# Changing a minibinder against an SRPBCC domain-containing protein

The target is an SRPBCC domain-containing protein from Cytophagales.

Target sequence: MKTTDDIEKRTLTITRTFDVPRALAWDAWTQPEHIAKWWGPKGMKVSIRKHDFREGGEWEYSMPMPNGQEFMSFGKYSRIVKPELIETSANFVPMTEGVTIVATFADKGDKTDFVFKVIHPTEAYCKQQEDMGFFNGWGSVFEGLSKYLLTLV

Starting binder sequence: QEELEKMLEFFLEKDLDPYFFFFVLQDFFEQEGDEEGLRLAQEKFKEIKKSDNPRESVIRLVEELIQ

The predicted pose of the binder on its target:
Amino acid sequence: MKTTDDIEKRTLTITRTFDVPRALAWDAWTQPEHIAKWWGPKGMKVSIRKHDFREGGEWEYSMPMPNGQEFMSFGKYSRIVKPELIETSANFVPMTEGVTIVATFADKGDKTDFVFKVIHPTEAYCKQQEDMGFFNGWGSVFEGLSKYLLTLV
Amino acid sequence: QEELEKMLEFFLEKDLDPYFFFFVLQDFFEQEGDEEGLRLAQEKFKEIKKSDNPRESVIRLVEELIQ
Repeated sequence: MKTTDDIEKRTLTITRTFDVPRALAWDAWTQPEHIAKWWGPKGMKVSIRKHDFREGGEWEYSMPMPNGQEFMSFGKYSRIVKPELIETSANFVPMTEGVTIVATFADKGDKTDFVFKVIHPTEAYCKQQEDMGFFNGWGSVFEGLSKYLLTLV
Repeated sequence: QEELEKMLEFFLEKDLDPYFFFFVLQDFFEQEGDEEGLRLAQEKFKEIKKSDNPRESVIRLVEELIQ
């Protein structure tokens, strides 16, 4: 494992404040019926292939395209501290492979401070992923999550 | 090209996220070995990332590539 300074150089971070209590944001990230509604880009249907929400459990979601292209999200949960932290290996084939996601949820009463960190295997890969549109893509996904969460209140 | 037209039709029908669709285009050109298409898509993406209207930018790119 690399030092903390080294990790920061290969980590991309998105922060959001959701206008819902933490328990609800946590449920949206952990329950398959919620994940199926917000995971992935606008306009795509996501199929939940695996969702074993426990340390060591695997997750796998698919997004097939009509032209034969297939986009897969999958990983393995490494650390879960309910209701504040999820750490998982992650792959978003073919766009991103071999990253670690650390998602945190801080209680702000009727709001949630959400931090999404993606740790990349190298600084060069981190830079390439940023140049490829990491913030644009995940930004759109989390806009969808924000809207979805409001339907639950 | 026929596949690009079908991909654009899908994008419009589903109101697909333009940034995701742009990755779809790049992956398509890479799989086809279309180096010129890939290069043009990558150059246009730099503009789309800063655009106030990324959906329109994607449409224009695909229309230029189809011609």

All structures and outcomes here are computed predictions, not laboratory measurements.

## Mutant 1

The starting binder is the first baseline. Is changing phenylalanine 10 to tyrosine, leucine 16 to glutamate, phenylalanine 23 to asparagine and lysine 49 to arginine predicted to harm or help the complex?

Result: Harm it, severely. The mutant cannot be placed reliably on the target, so its contacts are unknown. In the baseline, binder Leu16 rests on target Gly43 and Met44, and binder Phe23 on target Met95, Met132 and Gly133. Polar replacements probably suit these largely nonpolar patches poorly, but no single change can be blamed. The baseline stays.

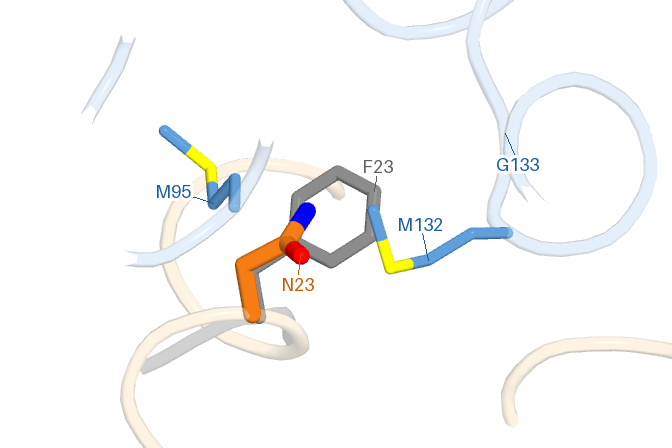
Phenylalanine 23 to asparagine, laid onto the baseline's pose near target Met95, Met132 and Gly133, with the old side chain gray, the new one orange and the target blue. Here and below, any dashes link polar atoms that lie close in one sampled model; the text goes by what most predictions agree on, which may be fewer bonds.

## Mutant 2

Is the binder expected to bind worse than the baseline after changing lysine 14 to threonine, leucine 16 to arginine, valine 24 to histidine and aspartate 27 to leucine?

Result: Yes, far worse, and its position on the target is uncertain. In the baseline, binder Val24 lies against target Met65 and Phe71, binder Asp27 hydrogen-bonds to target Gln69, and binder Lys14 only grazes target Gly43. A bulkier, polar residue at 24, a lost bond at 27 or another charge at 16 could each contribute. Nothing is kept.

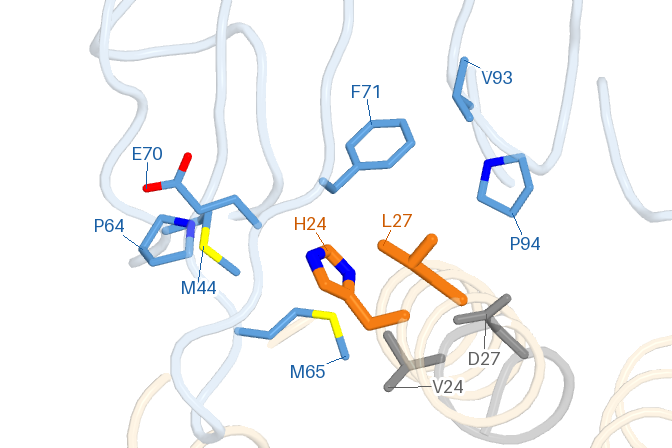
Valine 24 to histidine and aspartate 27 to leucine, with target residues including Met65, Phe71 and Pro94.

## Mutant 3

Is phenylalanine 10 to tyrosine, alone, tolerated without loss of predicted affinity?

Result: Yes, with predicted affinity about unchanged. In the binder's first helix, Phe10 touches target Met44, Met65 and Pro66. Tyrosine keeps the aromatic ring and the last two contacts, which appears sufficient. This suggests that mutant 1 suffers mainly from its other changes. The baseline retains Phe10.

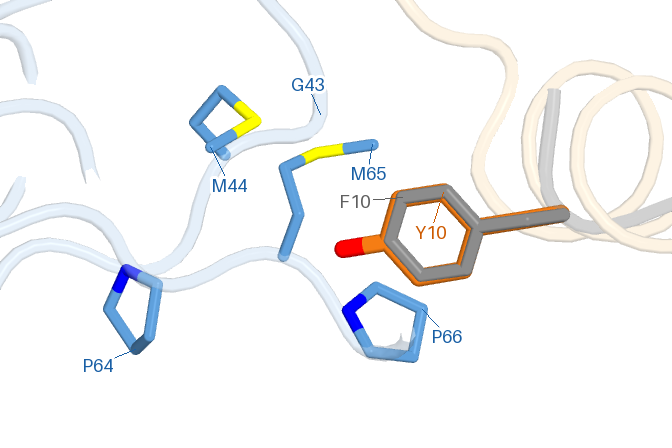
Phenylalanine 10 to tyrosine beside target Met44, Met65 and Pro66.

## Mutant 4

Does lysine 49 to leucine make the modelled association less stable?

Result: No, it becomes more stable. Lys49, in the binder's third helix, hydrogen-bonds to the backbone of target Asp131 and lies against target Asn136. Leucine gives up the Asp131 bond, keeps the packing and backbone hydrogen bond with Asn136, and adds contact with target Met132 and Gly133. Elsewhere, binder Asp27 reaches target Phe71, while binder Phe45 leaves target Gly133.

Covering this stretch of the target with a nonpolar side chain seems worth more than the lost bond, which would have to compete with water. Leu49 enters the baseline.

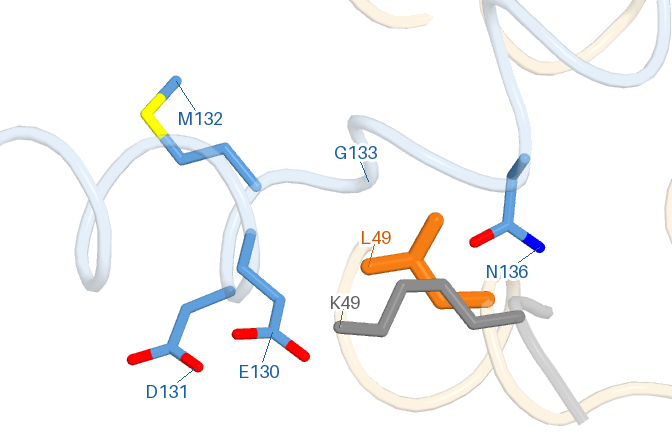
Lysine 49 to leucine beside target Asp131, Met132, Gly133 and Asn136.

## Mutant 5

Is leucine 16 to valine harmful or helpful to the predicted complex?

Result: Neither; it is roughly neutral. The shorter side chain in this binder loop still touches target Met44 but no longer Gly43. Binder Phe23 gains target Pro94, while binder Val24 loses its backbone bond to target Gln69 and binder Asp27 loses target Phe71. Keeping a nonpolar group on Met44 may be what matters. Leu16 stays.

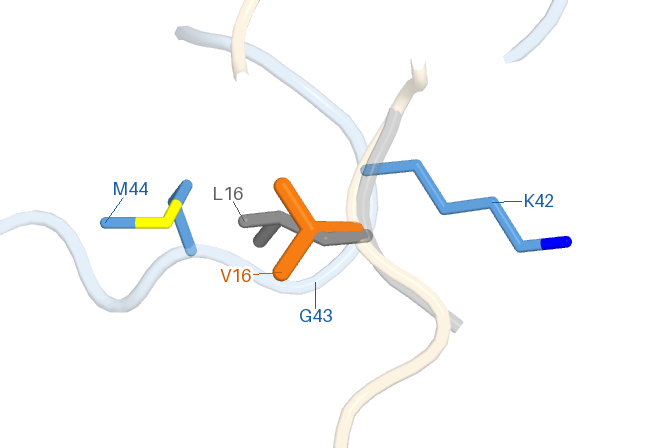
Leucine 16 to valine near target Lys42, Gly43 and Met44.

## Mutant 6

Is predicted binding worse than the baseline's after changing phenylalanine 28 to tyrosine and phenylalanine 45 to histidine?

Result: No, it is better. Binder position 28, in the second helix, only brushes target Asn67 and Gln69 with either ring. In the third helix, His45 keeps Phe45's contact with target Met132 and adds a hydrogen bond to its backbone, which a phenylalanine side chain cannot make. That bond is a plausible contributor, though the two changes are not tested separately. Both join the baseline.

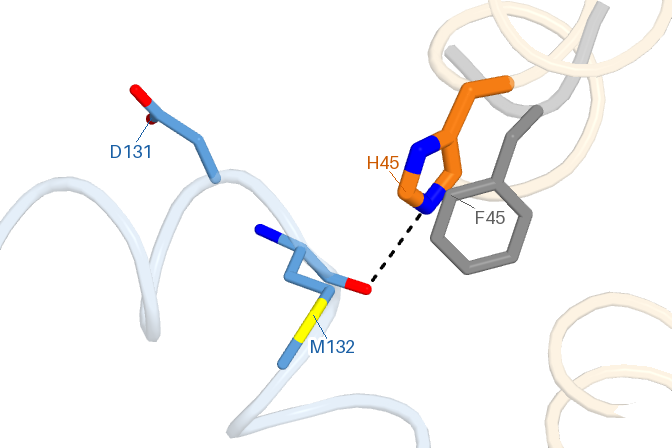
Phenylalanine 45 to histidine beside target Asp131 and Met132.

## Mutant 7

Are glutamate 3 to lysine, phenylalanine 10 to glutamine, leucine 16 to isoleucine and aspartate 27 to glutamate tolerated together without loss of predicted affinity?

Result: Yes, and predicted affinity even improves. Where binder Glu3 hardly reaches target Asn67, Lys3 lies against it and hydrogen-bonds to its backbone. Binder Gln10 keeps target Pro66 but loses Met65, and binder Ile16 preserves the contacts with target Gly43 and Met44. At binder position 27, a bond to target Gln69 gives way to contact with target Pro94.

Binder Met7 now meets target Pro66 and Asn67, and binder Phe20 gains target Met65, although binder Val24 loses its links to target Gln69 and Phe71. The first helix may sit better on the target's Pro66–Asn67 loop, but the credit cannot be divided. All four changes carry forward.

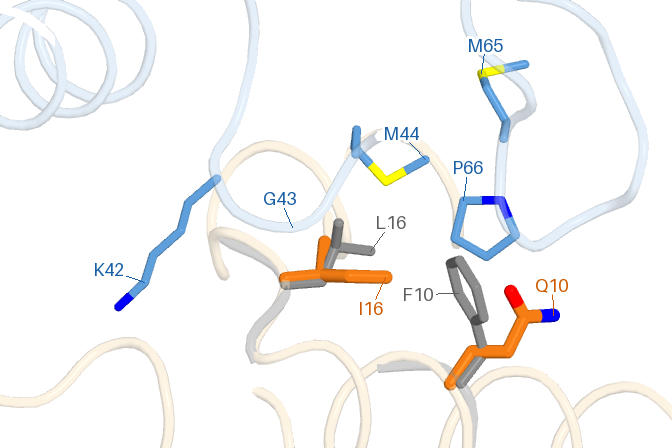
Leucine 16 to isoleucine and phenylalanine 10 to glutamine, with target Gly43, Met44, Met65 and Pro66.

## Mutant 8

Do methionine 7 to proline and glutamine 10 to methionine make the predicted association less stable?

Result: Yes, much less stable. Binder Pro7 loses methionine's hold on target Pro66 and Asn67, although binder Met10 keeps Pro66 and adds target Met44. Packing also disappears between binder Lys3 and target Asn67, binder Phe20 and target Met65, and binder Phe21 and target Pro66. Proline is short and lacks the backbone hydrogen that a helix needs, making it the likelier cause, though this pair cannot prove it. Neither change is kept.

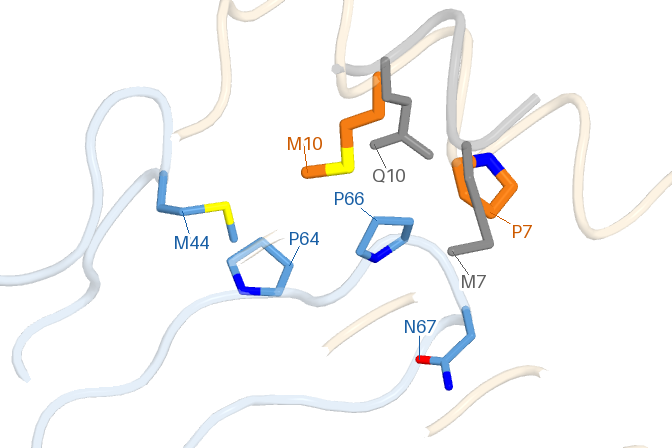
Glutamine 10 to methionine and methionine 7 to proline near target Met44, Pro66 and Asn67.

## Mutant 9

Is asparagine 53 to aspartate expected to harm or help the complex?

Result: Neither, to any clear degree. This binder loop position makes no lasting contact with the target in either form, so the added charge probably has little to act on. Asn53 stays.

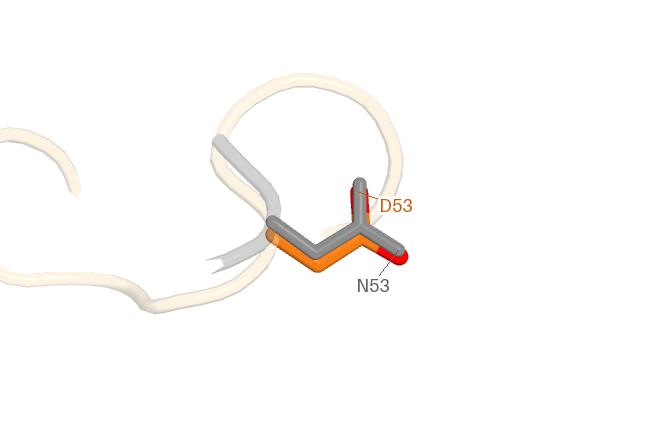
Asparagine 53 to aspartate, with no target residue close enough to draw.

## Mutant 10

After histidine 45 to arginine, is the binder predicted to bind worse than the baseline?

Result: No, it is predicted to bind better. Yet binder Arg45 gives up histidine's packing and hydrogen bond with target Met132, and only skims that residue and Asp131. The contacts do not explain the gain. Attraction between positive arginine and the target's negative Asp131 is possible, but no salt bridge is seen. The histidine bond from mutant 6 is evidently dispensable, and Arg45 enters the baseline.

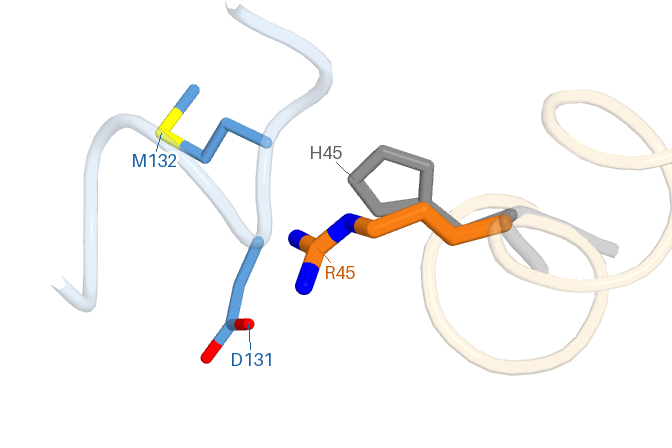
Histidine 45 to arginine near target Asp131 and Met132.

## Mutant 11

Can the binder take methionine 7 to serine without losing predicted affinity?

Result: No, the predicted loss is large. Binder Met7 covers target Pro66 and Asn67, whereas small, polar serine scarcely reaches Asn67. Binder Asp15, Phe20 and Phe21 also lose packing against target Lys42, Met63 and Pro66, respectively. Binder Val24 regains target Phe71, apparently too little to compensate.

This change isolates position 7 and, consistent with mutant 8, suggests that a long nonpolar side chain here steadies the wider interface. Met7 stays.

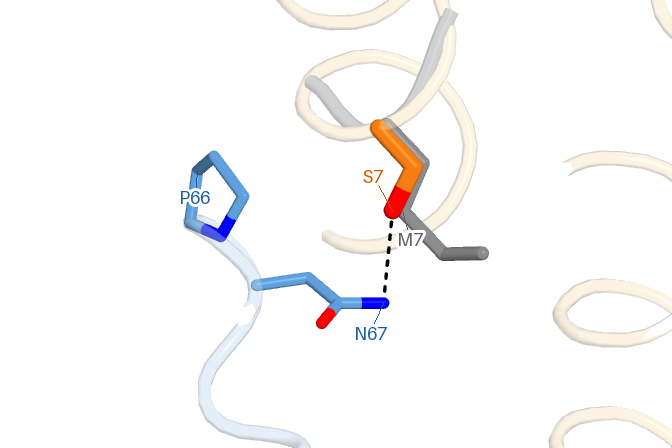
Methionine 7 to serine beside target Pro66 and Asn67.

## Mutant 12

Does arginine 39 to lysine destabilize the modelled association?

Result: No, stability is about the same. Both side chains are positive, and neither engages the target from this spot in the binder's third helix. The baseline keeps Arg39.

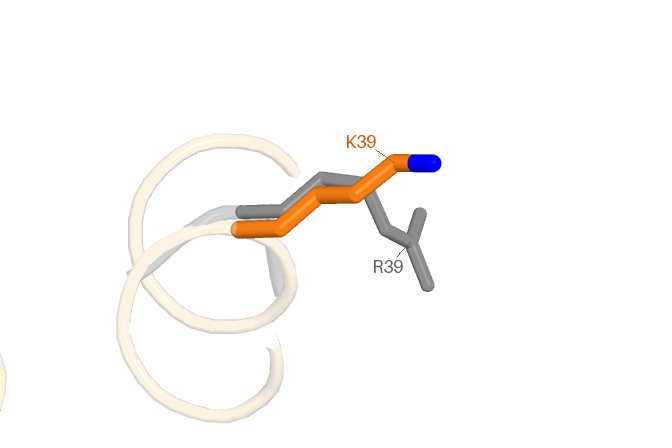
Arginine 39 to lysine, with no target residue within drawing range.

## Mutant 13

Are lysine 44 to arginine and aspartate 52 to lysine harmful or helpful to the predicted complex?

Result: Neither; the pair is roughly neutral. Binder position 44, in the third helix, and position 52, in the following loop, have no persistent target contact before or after. That probably explains why even a charge reversal matters little. The baseline is unchanged.

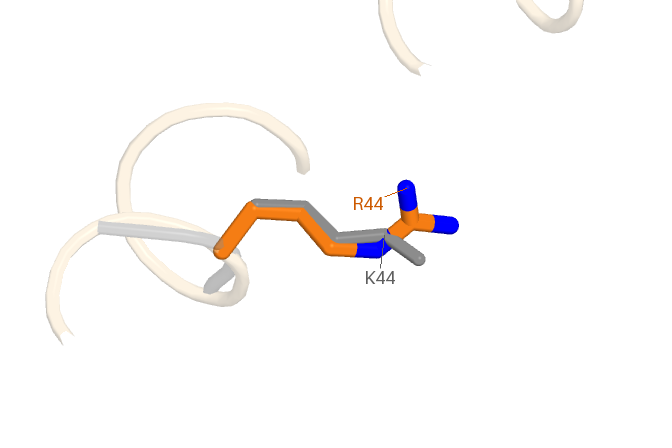
Lysine 44 to arginine, with no target residue near enough to show.

## Mutant 14

Is binding expected to be worse than the baseline's after changing glutamine 10 to methionine, phenylalanine 20 to glycine, glutamine 31 to asparagine and leucine 49 to asparagine?

Result: Yes, far worse, and no dependable bound arrangement emerges. In the baseline, binder Phe20 nestles among target Pro41, Met44, Met63, Met65 and Phe71. Glycine removes that ring and tends to loosen a helix, making it a strong suspect. However, the other changes may disturb binder Gln10's contact with target Pro66, binder Gln31's bond to target Asn67, and binder Leu49's packing on target Gly133 and Asn136. None is kept.

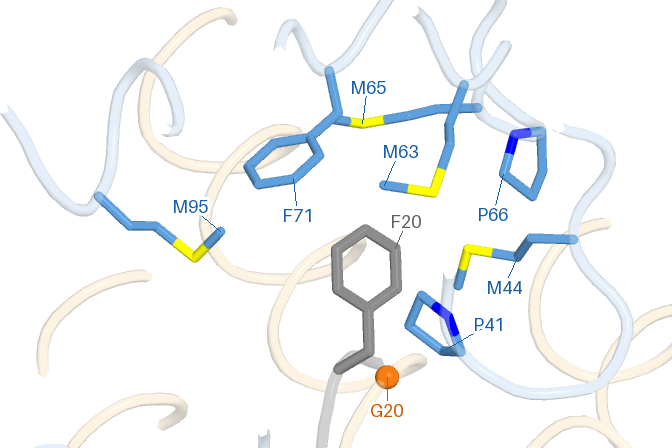
Phenylalanine 20 to glycine amid target Pro41, Met44, Met63, Met65 and Phe71.

## Mutant 15

Is serine 57 to alanine tolerated without a drop in predicted affinity?

Result: Yes, predicted affinity is essentially unchanged. Neither residue holds a target contact from the binder's fourth helix. A hydrogen bond appears between binder Gln10 and the backbone of target Pro66, without clear benefit. Ser57 stays.

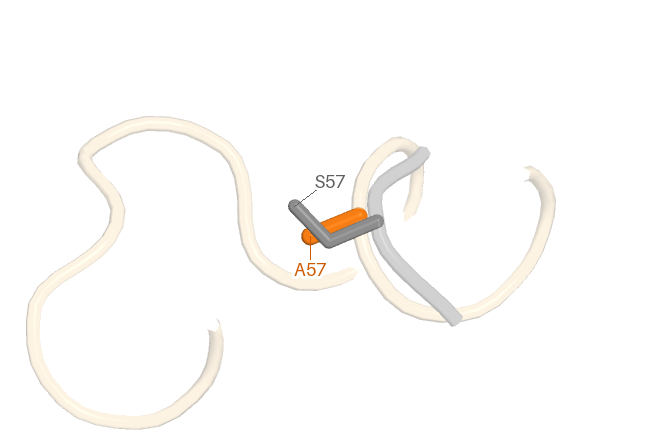
Serine 57 to alanine, with no target residue close enough to appear.

## Mutant 16

Do serine 51 to alanine and glutamate 56 to glutamine make the computed association less stable?

Result: No, it is about as stable. These binder positions, in a loop and the fourth helix, form no regular contact with the target before or after, so losing a hydroxyl and a charge probably leaves the interface undisturbed. The baseline stands.

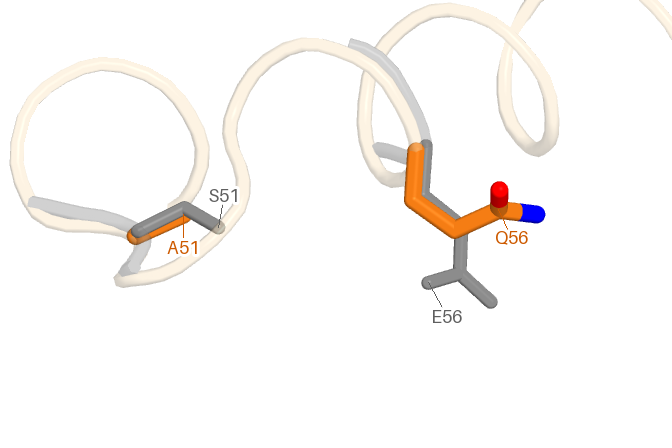
Serine 51 to alanine and glutamate 56 to glutamine, with no target residue near enough to draw.

## The best design

Mutant 10 is the best overall, with a confidently modelled interface and far better predicted binding than the start. It carries Lys3, Gln10, Ile16, Glu27, Tyr28, Arg45 and Leu49.

Final binder sequence: QEKLEKMLEQFLEKDIDPYFFFFVLQEYFEQEGDEEGLRLAQEKRKEILKSDNPRESVIRLVEELIQ

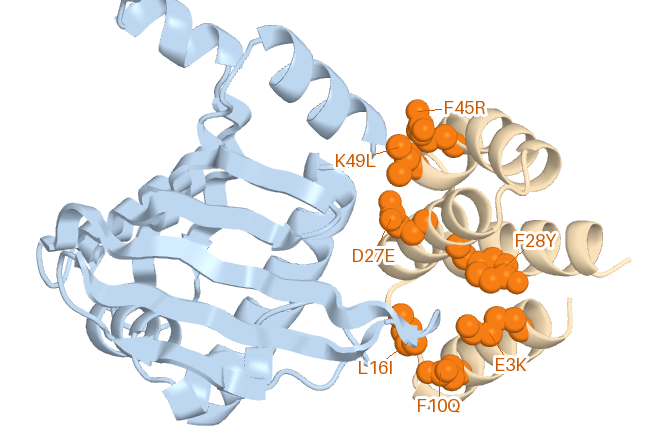
The whole final complex, with the target pale blue, the binder pale orange and side chains that differ from the start as orange spheres.

## What this target wants

The predictions favor a nonpolar center. Binder Phe20 sits in the target's methionine-rich patch, flanked by binder Phe23 on target Phe71, Pro94 and Met95, and binder Val24 on target Met65, Pro66 and Asn67. Single changes support a long nonpolar side chain at binder position 7, over target Pro66 and Asn67, and leucine over lysine at 49, against target Gly133 and Asn136. Leucine, valine or isoleucine suits binder position 16 beside target Met44, while position 10 accepts an aromatic ring or glutamine.

Polar contacts surround this center. Binder Lys3 and Gln31 hydrogen-bond to target Asn67, binder Asp15 forms a salt bridge with target Lys42, and binder Asp17 bonds to target Ser140 and the Lys42 backbone. Arginine is favored over histidine at binder position 45, for unclear reasons. The changes tried at binder positions 39, 44, 51, 52, 53, 56 and 57 make little difference.

The clearest thing to avoid is shortening binder Met7. On weaker evidence, from grouped changes only, the predictions also disfavor a charge at binder position 16, glycine at 20, and polar residues at 23 and 24.